Designing a nanobody against a DUF1330 domain-containing protein

The target is a DUF1330 domain-containing protein from Cyanophyceae.

Target sequence: MSQVKGIPLKRVFPGAIGLYLEFFTEADADRFYQQGINTKSRVERIDHVTVVMKHSAAVLAELEKQSHQE

Starting nanobody, numbered sequentially like the target: QVQLVESGGGLVQAGDSLRVSCAGSGFNFSRSALGWFRQAPGKEREFVASIWSNGDTDYADSVRGRFTISRDNAESMMYLQMNSLKPEDTAVYYCAADVVSPRRSPELGGKSYWGQGTQVTVSS

All structures and binding outcomes here are computed predictions, and none comes from an assay.

In round 1, glutamate in place of Lys111 in the binder's CDR3 is expected to lower affinity for the target. The lysine only grazes target Phe13, and the glutamate makes no lasting contact. Nearby, binder Ser112 loses its hydrogen bond to the backbone of target Ala16 and packs against that residue instead, while binder Asp98 loses contact with Phe13. The charge reversal may therefore act by unsettling its neighbors. The starting design remains the reference.

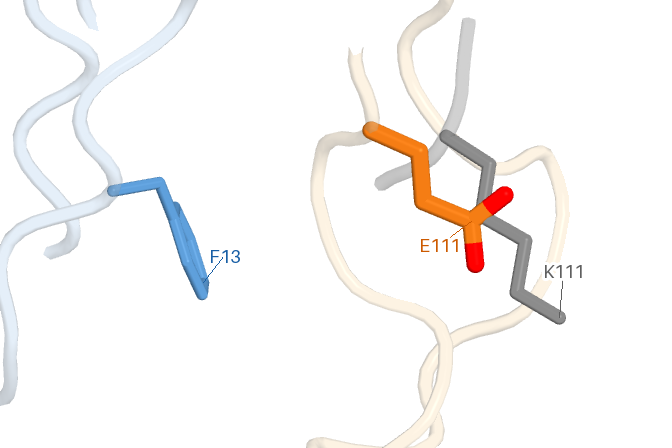
Glutamate in place of Lys111 near target Phe13, with the old side chain in gray, the new one in orange and target residues in blue. In every panel, a dashed line is a polar contact in that particular model; some don't hold up in repeat predictions, and the text doesn't count them.

In round 2, histidine in place of Asp98, also in CDR3, is predicted to make the nanobody bind far worse. The aspartate packs against target Phe13, Gly15, Ala16, Ile17 and Tyr20, and forms hydrogen bonds with Tyr20 and the backbone of Ala16, Ile17 and Gly18. A carboxylate is well suited to receiving several backbone NH groups at once, which a histidine ring probably cannot do. The variant has no reliable modelled pose.

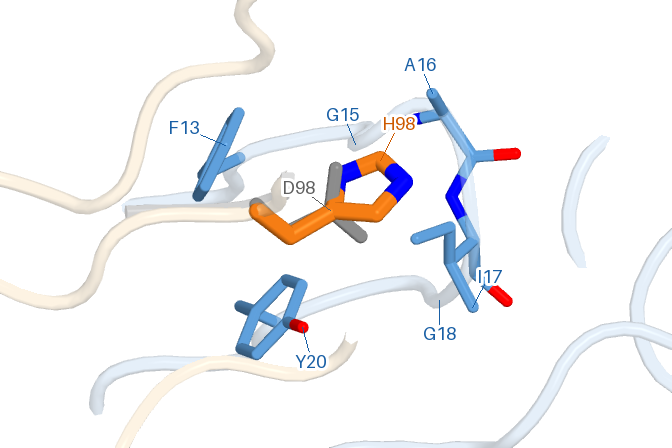
Histidine in place of Asp98, laid onto the reference pose beside target Phe13, Gly15 to Gly18 and Tyr20.

Once round 3 introduces valine in place of Gly35 in CDR1, the nanobody becomes a much weaker binder in the prediction. The glycine just brushes target Ile17, and with valine the complex cannot be modelled with confidence. Glycine has no side chain, so the added bulk may crowd either the target loop or the binder's own structure.

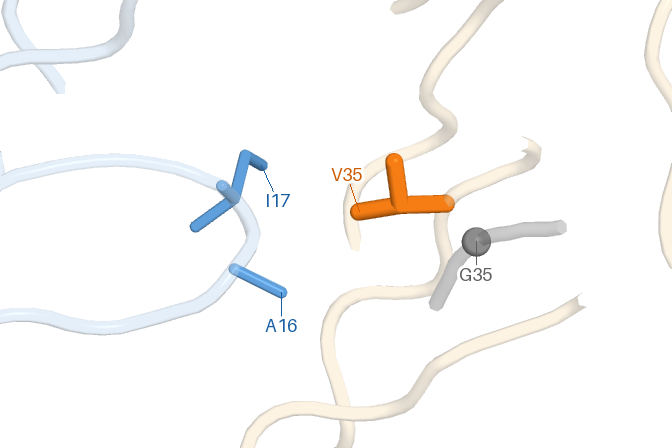
Valine in place of Gly35, with target Ala16 and Ile17.

With methionine in place of Asp98 in round 4, predicted affinity falls sharply, and no dependable pose emerges. Methionine can pack against hydrophobic neighbors, but it is a poor partner for the target backbone and Tyr20 hydroxyl that the aspartate engages. Packing alone seems insufficient here.

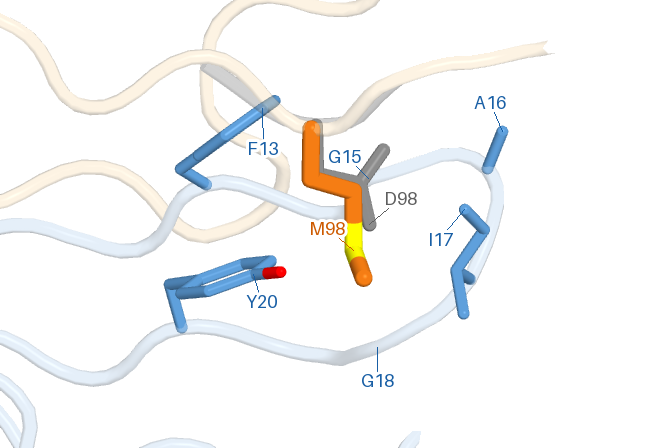
Methionine in place of Asp98, laid onto the reference pose beside target Phe13, Gly15 to Gly18 and Tyr20.

In round 5, phenylalanine in place of Trp52 in CDR2 yields a binder predicted to be tighter. Both rings pack against target Ile17, Val52 and Lys54, so the differences lie elsewhere. Binder Asn54 gains a backbone hydrogen bond to target Glu44. In the framework, binder Phe37 moves from target Ala16 to Glu64, and the binder's own Glu44 reaches target His68. The smaller ring may let the partners settle together more comfortably. This design becomes the reference, and Phe52 is carried forward.

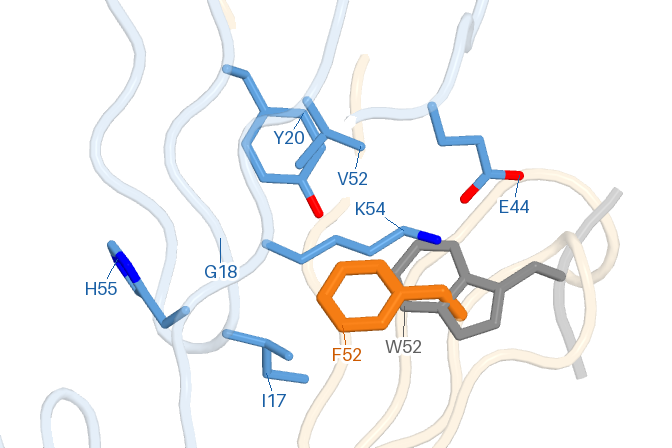
Phenylalanine in place of Trp52, with target residues including Ile17, Val52 and Lys54.

In round 6, aspartate in place of Phe52 is expected to lower affinity greatly. It forms a salt bridge with target Lys54, but gives up the packing on Ile17 and Val52 and sits near the like charge of target Glu44. Binder Asn54 and Asp56 also lose contacts with Lys54. Although binder Ser50 now touches Ile17, the new interactions apparently cannot make up for removing a ring from a hydrophobic patch.

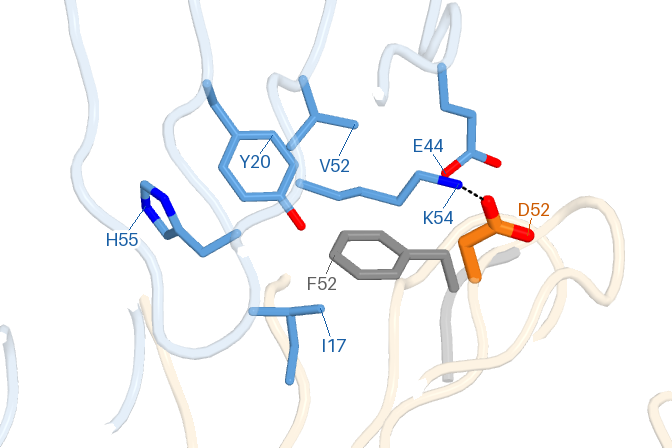
Aspartate in place of Phe52, with target residues including Ile17, Glu44, Val52 and Lys54.

In round 7, arginine in place of Gly35 makes the nanobody bind far worse in the model. As with valine, no trustworthy pose is found. Two very different side chains give the same result, which suggests that this spot beside target Ile17 has little room to spare.

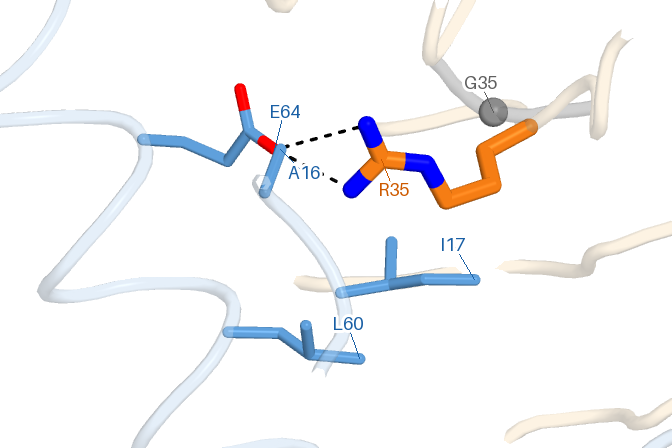
Arginine in place of Gly35, with target Ala16, Ile17, Leu60 and Glu64.

Once round 8 puts tyrosine in place of Asp56 in CDR2, the nanobody is predicted to become a much weaker binder. The aspartate packs against target Lys54 and forms a salt bridge with it, whereas the tyrosine holds no steady contact. Binder Arg103 also comes close to target Arg11, pairing two positive charges. Loss of the salt bridge is the likeliest cause, perhaps compounded by this repulsion.

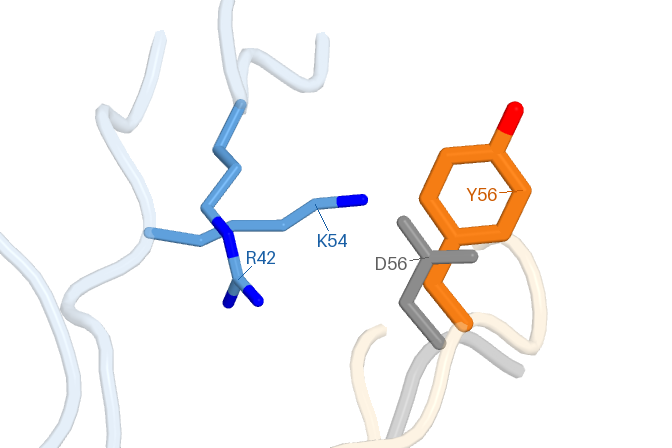
Tyrosine in place of Asp56, with target Arg42 and Lys54.

With proline in place of Gly110 in round 9, predicted affinity goes down. This CDR3 glycine scarcely reaches target Phe13, while the proline packs against both Phe13 and Tyr20. However, binder Asp98 loses Phe13, binder Asp58 loses its packing on target Ala57, and binder Glu44 leaves target His68. Proline restricts the backbone, so its local gain may come at the cost of the wider fit.

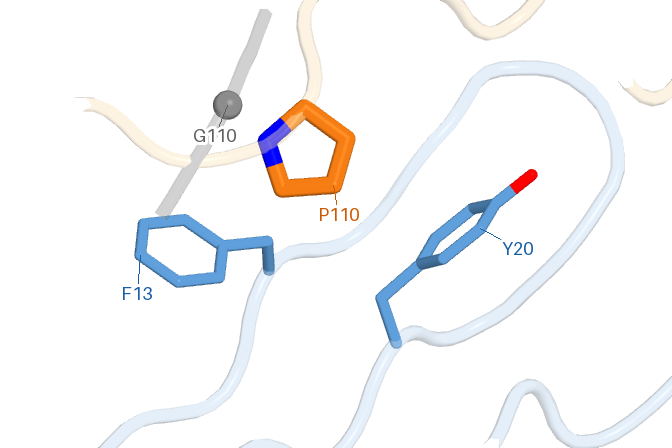
Proline in place of Gly110, with target Phe13 and Tyr20.

In round 10, asparagine in place of Asp98 yields a far looser binder by prediction, with no credible pose. Asparagine is nearly the same size as aspartate, but it is neutral and replaces one accepting oxygen with a donating NH2 group. Shape alone evidently does not satisfy the target loop around Ala16 and Ile17.

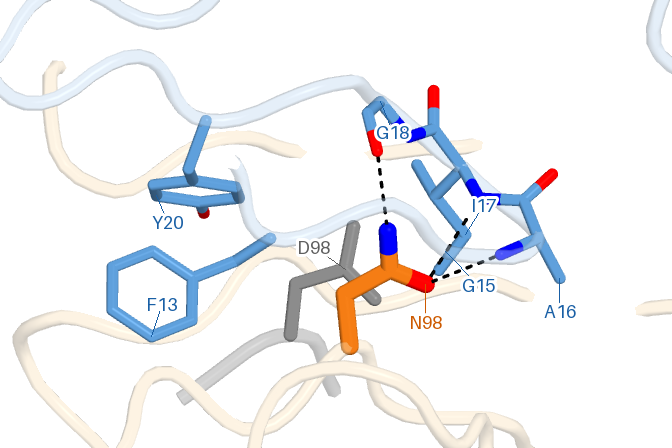
Asparagine in place of Asp98, with target Phe13, Gly15 to Gly18 and Tyr20.

In round 11, glycine in place of Asp98 is expected to reduce affinity severely. The model again finds no convincing pose. Glycine adds no bulk and removes the side chain that bonds to the target backbone and Tyr20, so the aspartate appears to be an anchor in its own right.

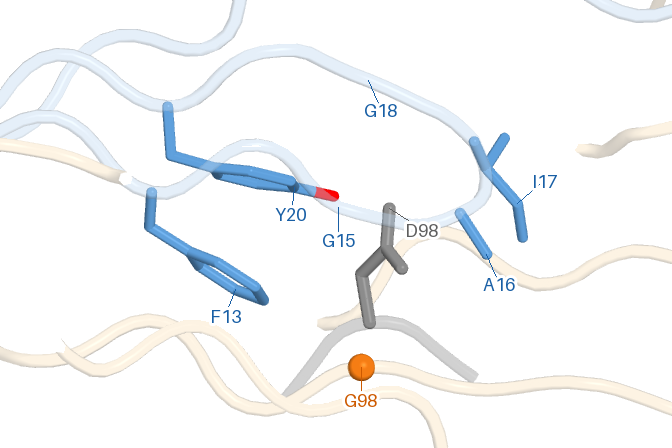
Glycine in place of Asp98, laid onto the reference pose beside target Phe13, Gly15 to Gly18 and Tyr20.

In round 12, glutamate in place of Asp98 is predicted to make the nanobody bind much worse. It keeps the hydrogen bonds to target Tyr20 and the backbone of Ala16, Ile17 and Gly18, but no longer packs against Phe13. Binder Ala33 loses target Ile17, binder Phe52 loses target Val52, and binder Val100 loses Phe13. The extra methylene probably displaces the surrounding surfaces, so length seems to matter as well as charge.

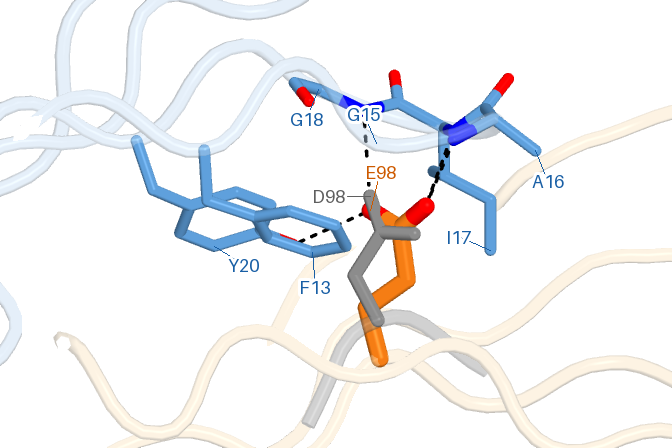
Glutamate in place of Asp98, with target Phe13, Gly15 to Gly18 and Tyr20.

Once round 13 introduces aspartate in place of Asn54 in CDR2, the nanobody becomes a much tighter binder in the prediction. The asparagine's hydrogen bond to target Lys54 gives way to a salt bridge, while the packing and backbone hydrogen bond with target Glu44 persist. Binder Asp56 also gains a salt bridge to target Arg42. These two charge pairs seem to outweigh the repulsion between the new aspartate and target Glu44. This design, carrying Phe52 and Asp54, becomes the reference.

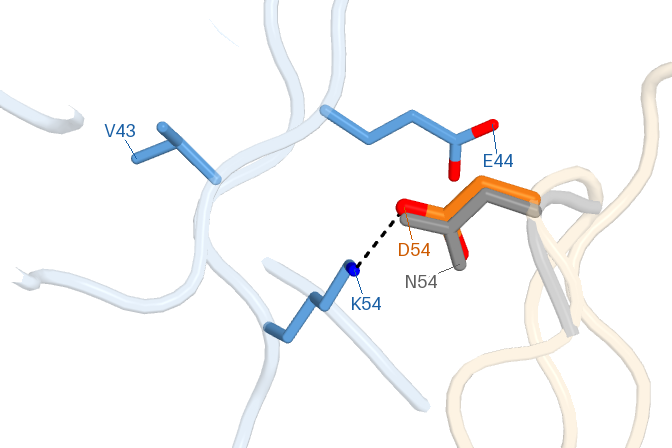
Aspartate in place of Asn54, with target Val43, Glu44 and Lys54.

With methionine in place of Phe52 in round 14, predicted affinity drops steeply. Methionine still packs against target Val52 and Lys54 but misses Ile17. Binder Asp56 also loses its packing on Lys54, and binder Val100 loses target Ile46. Both aromatic residues tried here reach Ile17, and neither aspartate nor methionine does, which suggests that a ring is needed to span the patch.

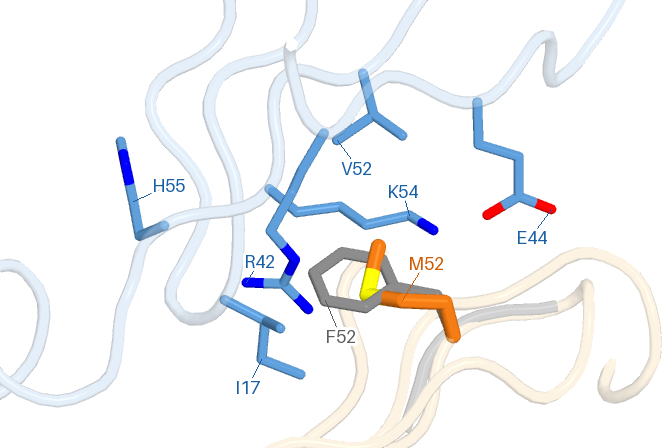
Methionine in place of Phe52, with target residues including Ile17, Val52 and Lys54.

In round 15, tyrosine in place of Val100 in CDR3 yields a binder predicted to be looser. Valine packs against target Phe13, Tyr20 and Ile46, whereas tyrosine retains only Ile46. Binder Asp98 loses Phe13 as well. The larger side chain presumably cannot nestle among the three residues as the compact valine does.

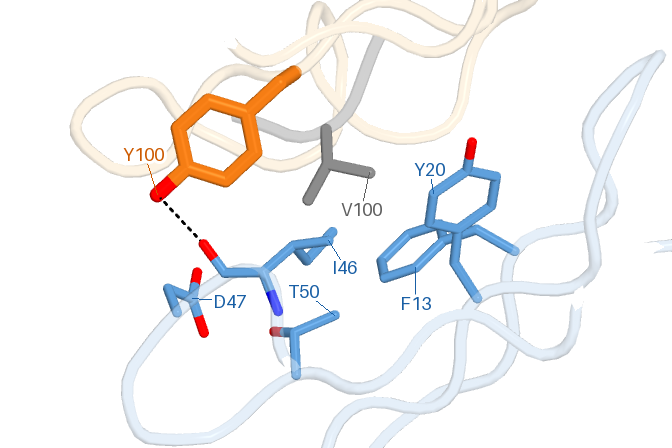
Tyrosine in place of Val100, with target residues including Phe13, Tyr20 and Ile46.

In round 16, asparagine in place of Pro102 is expected to leave affinity essentially intact. Neither residue makes a sustained contact with the target, which fits a tolerant position in CDR3. With no clear gain, the reference keeps its proline.

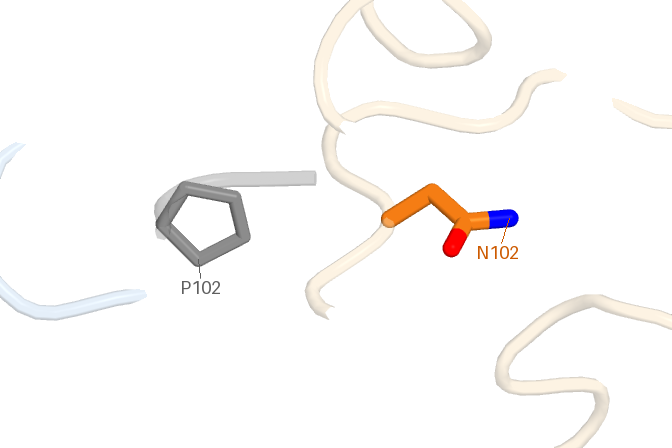
Asparagine in place of Pro102, with the reference binder laid onto the new pose and no target residue close enough to draw.

In round 17, glutamate in place of Asp54 makes the nanobody bind worse in the model. It keeps the salt bridge to target Lys54 and still packs against the like-charged target Glu44, but the backbone hydrogen bond to that residue is gone. The shorter aspartate appears better able to make both bonds at once.

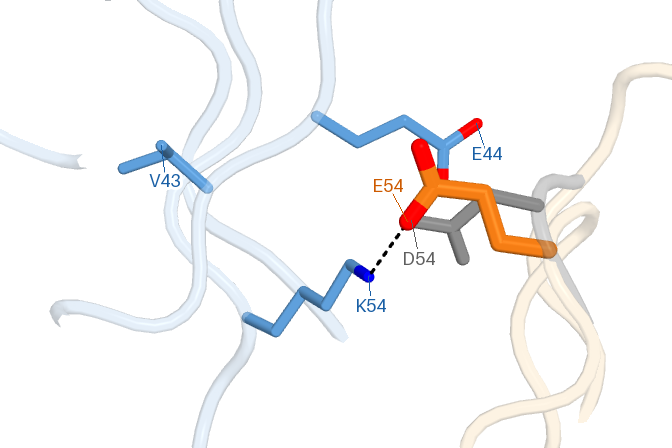
Glutamate in place of Asp54, with target Val43, Glu44 and Lys54.

Once round 18 puts serine in place of Asp98, the nanobody is predicted to become a far weaker binder. Of the aspartate's contacts, serine keeps only a hydrogen bond to the backbone of target Ile17 and packing against Tyr20. Binder Phe52 also loses target Val52. A single short hydroxyl seems unable to replace the carboxylate's network.

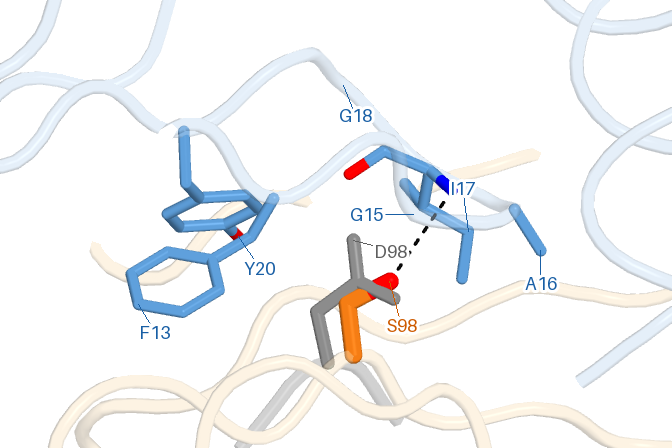
Serine in place of Asp98, with target Phe13, Gly15 to Gly18 and Tyr20.

The best design overall is the one from round 13, with phenylalanine in place of Trp52 and aspartate in place of Asn54. It is predicted to bind far better than the starting nanobody, and its interface is modelled with confidence.

Final sequence: QVQLVESGGGLVQAGDSLRVSCAGSGFNFSRSALGWFRQAPGKEREFVASIFSDGDTDYADSVRGRFTISRDNAESMMYLQMNSLKPEDTAVYYCAADVVSPRRSPELGGKSYWGQGTQVTVSS

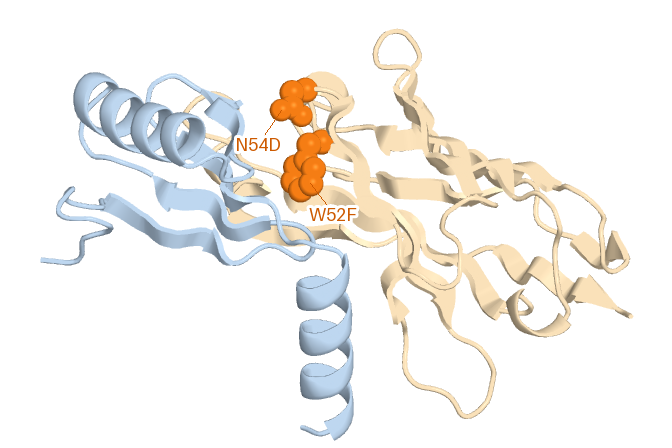
The whole final complex, with the target in pale blue, the binder in pale orange and the side chains of binder Phe52 and Asp54 as orange spheres.

The predictions favor a binder anchored by aspartate at position 98, where it bonds to the backbone of target Ala16 to Gly18 and to Tyr20. Every replacement tried is strongly disfavored, even asparagine and glutamate. Around this anchor, they favor compact valine at binder position 100 against target Phe13, Tyr20 and Ile46, and an aromatic ring at binder position 52 across target Ile17, Val52 and Lys54, with phenylalanine ahead of tryptophan.

The target's Lys54 and Arg42 are best met by acidic side chains in CDR2. Binder Asp54 and Asp56 pair with Lys54, while Asp56 and Asp58 pair with Arg42. Binder framework residues Phe37, Glu44, Arg45 and Phe47 add contacts with the target's helical Ala57, Leu60, Glu64 and His68, although neither they nor Asp58 are tested by an edit.

In the binder, the predictions argue against added bulk at Gly35 or Val100, loss of the ring at position 52, tyrosine at position 56, proline at position 110 and charge reversal at Lys111. Where this target takes an acidic side chain and both lengths are tried, at binder positions 54 and 98, they favor aspartate over glutamate.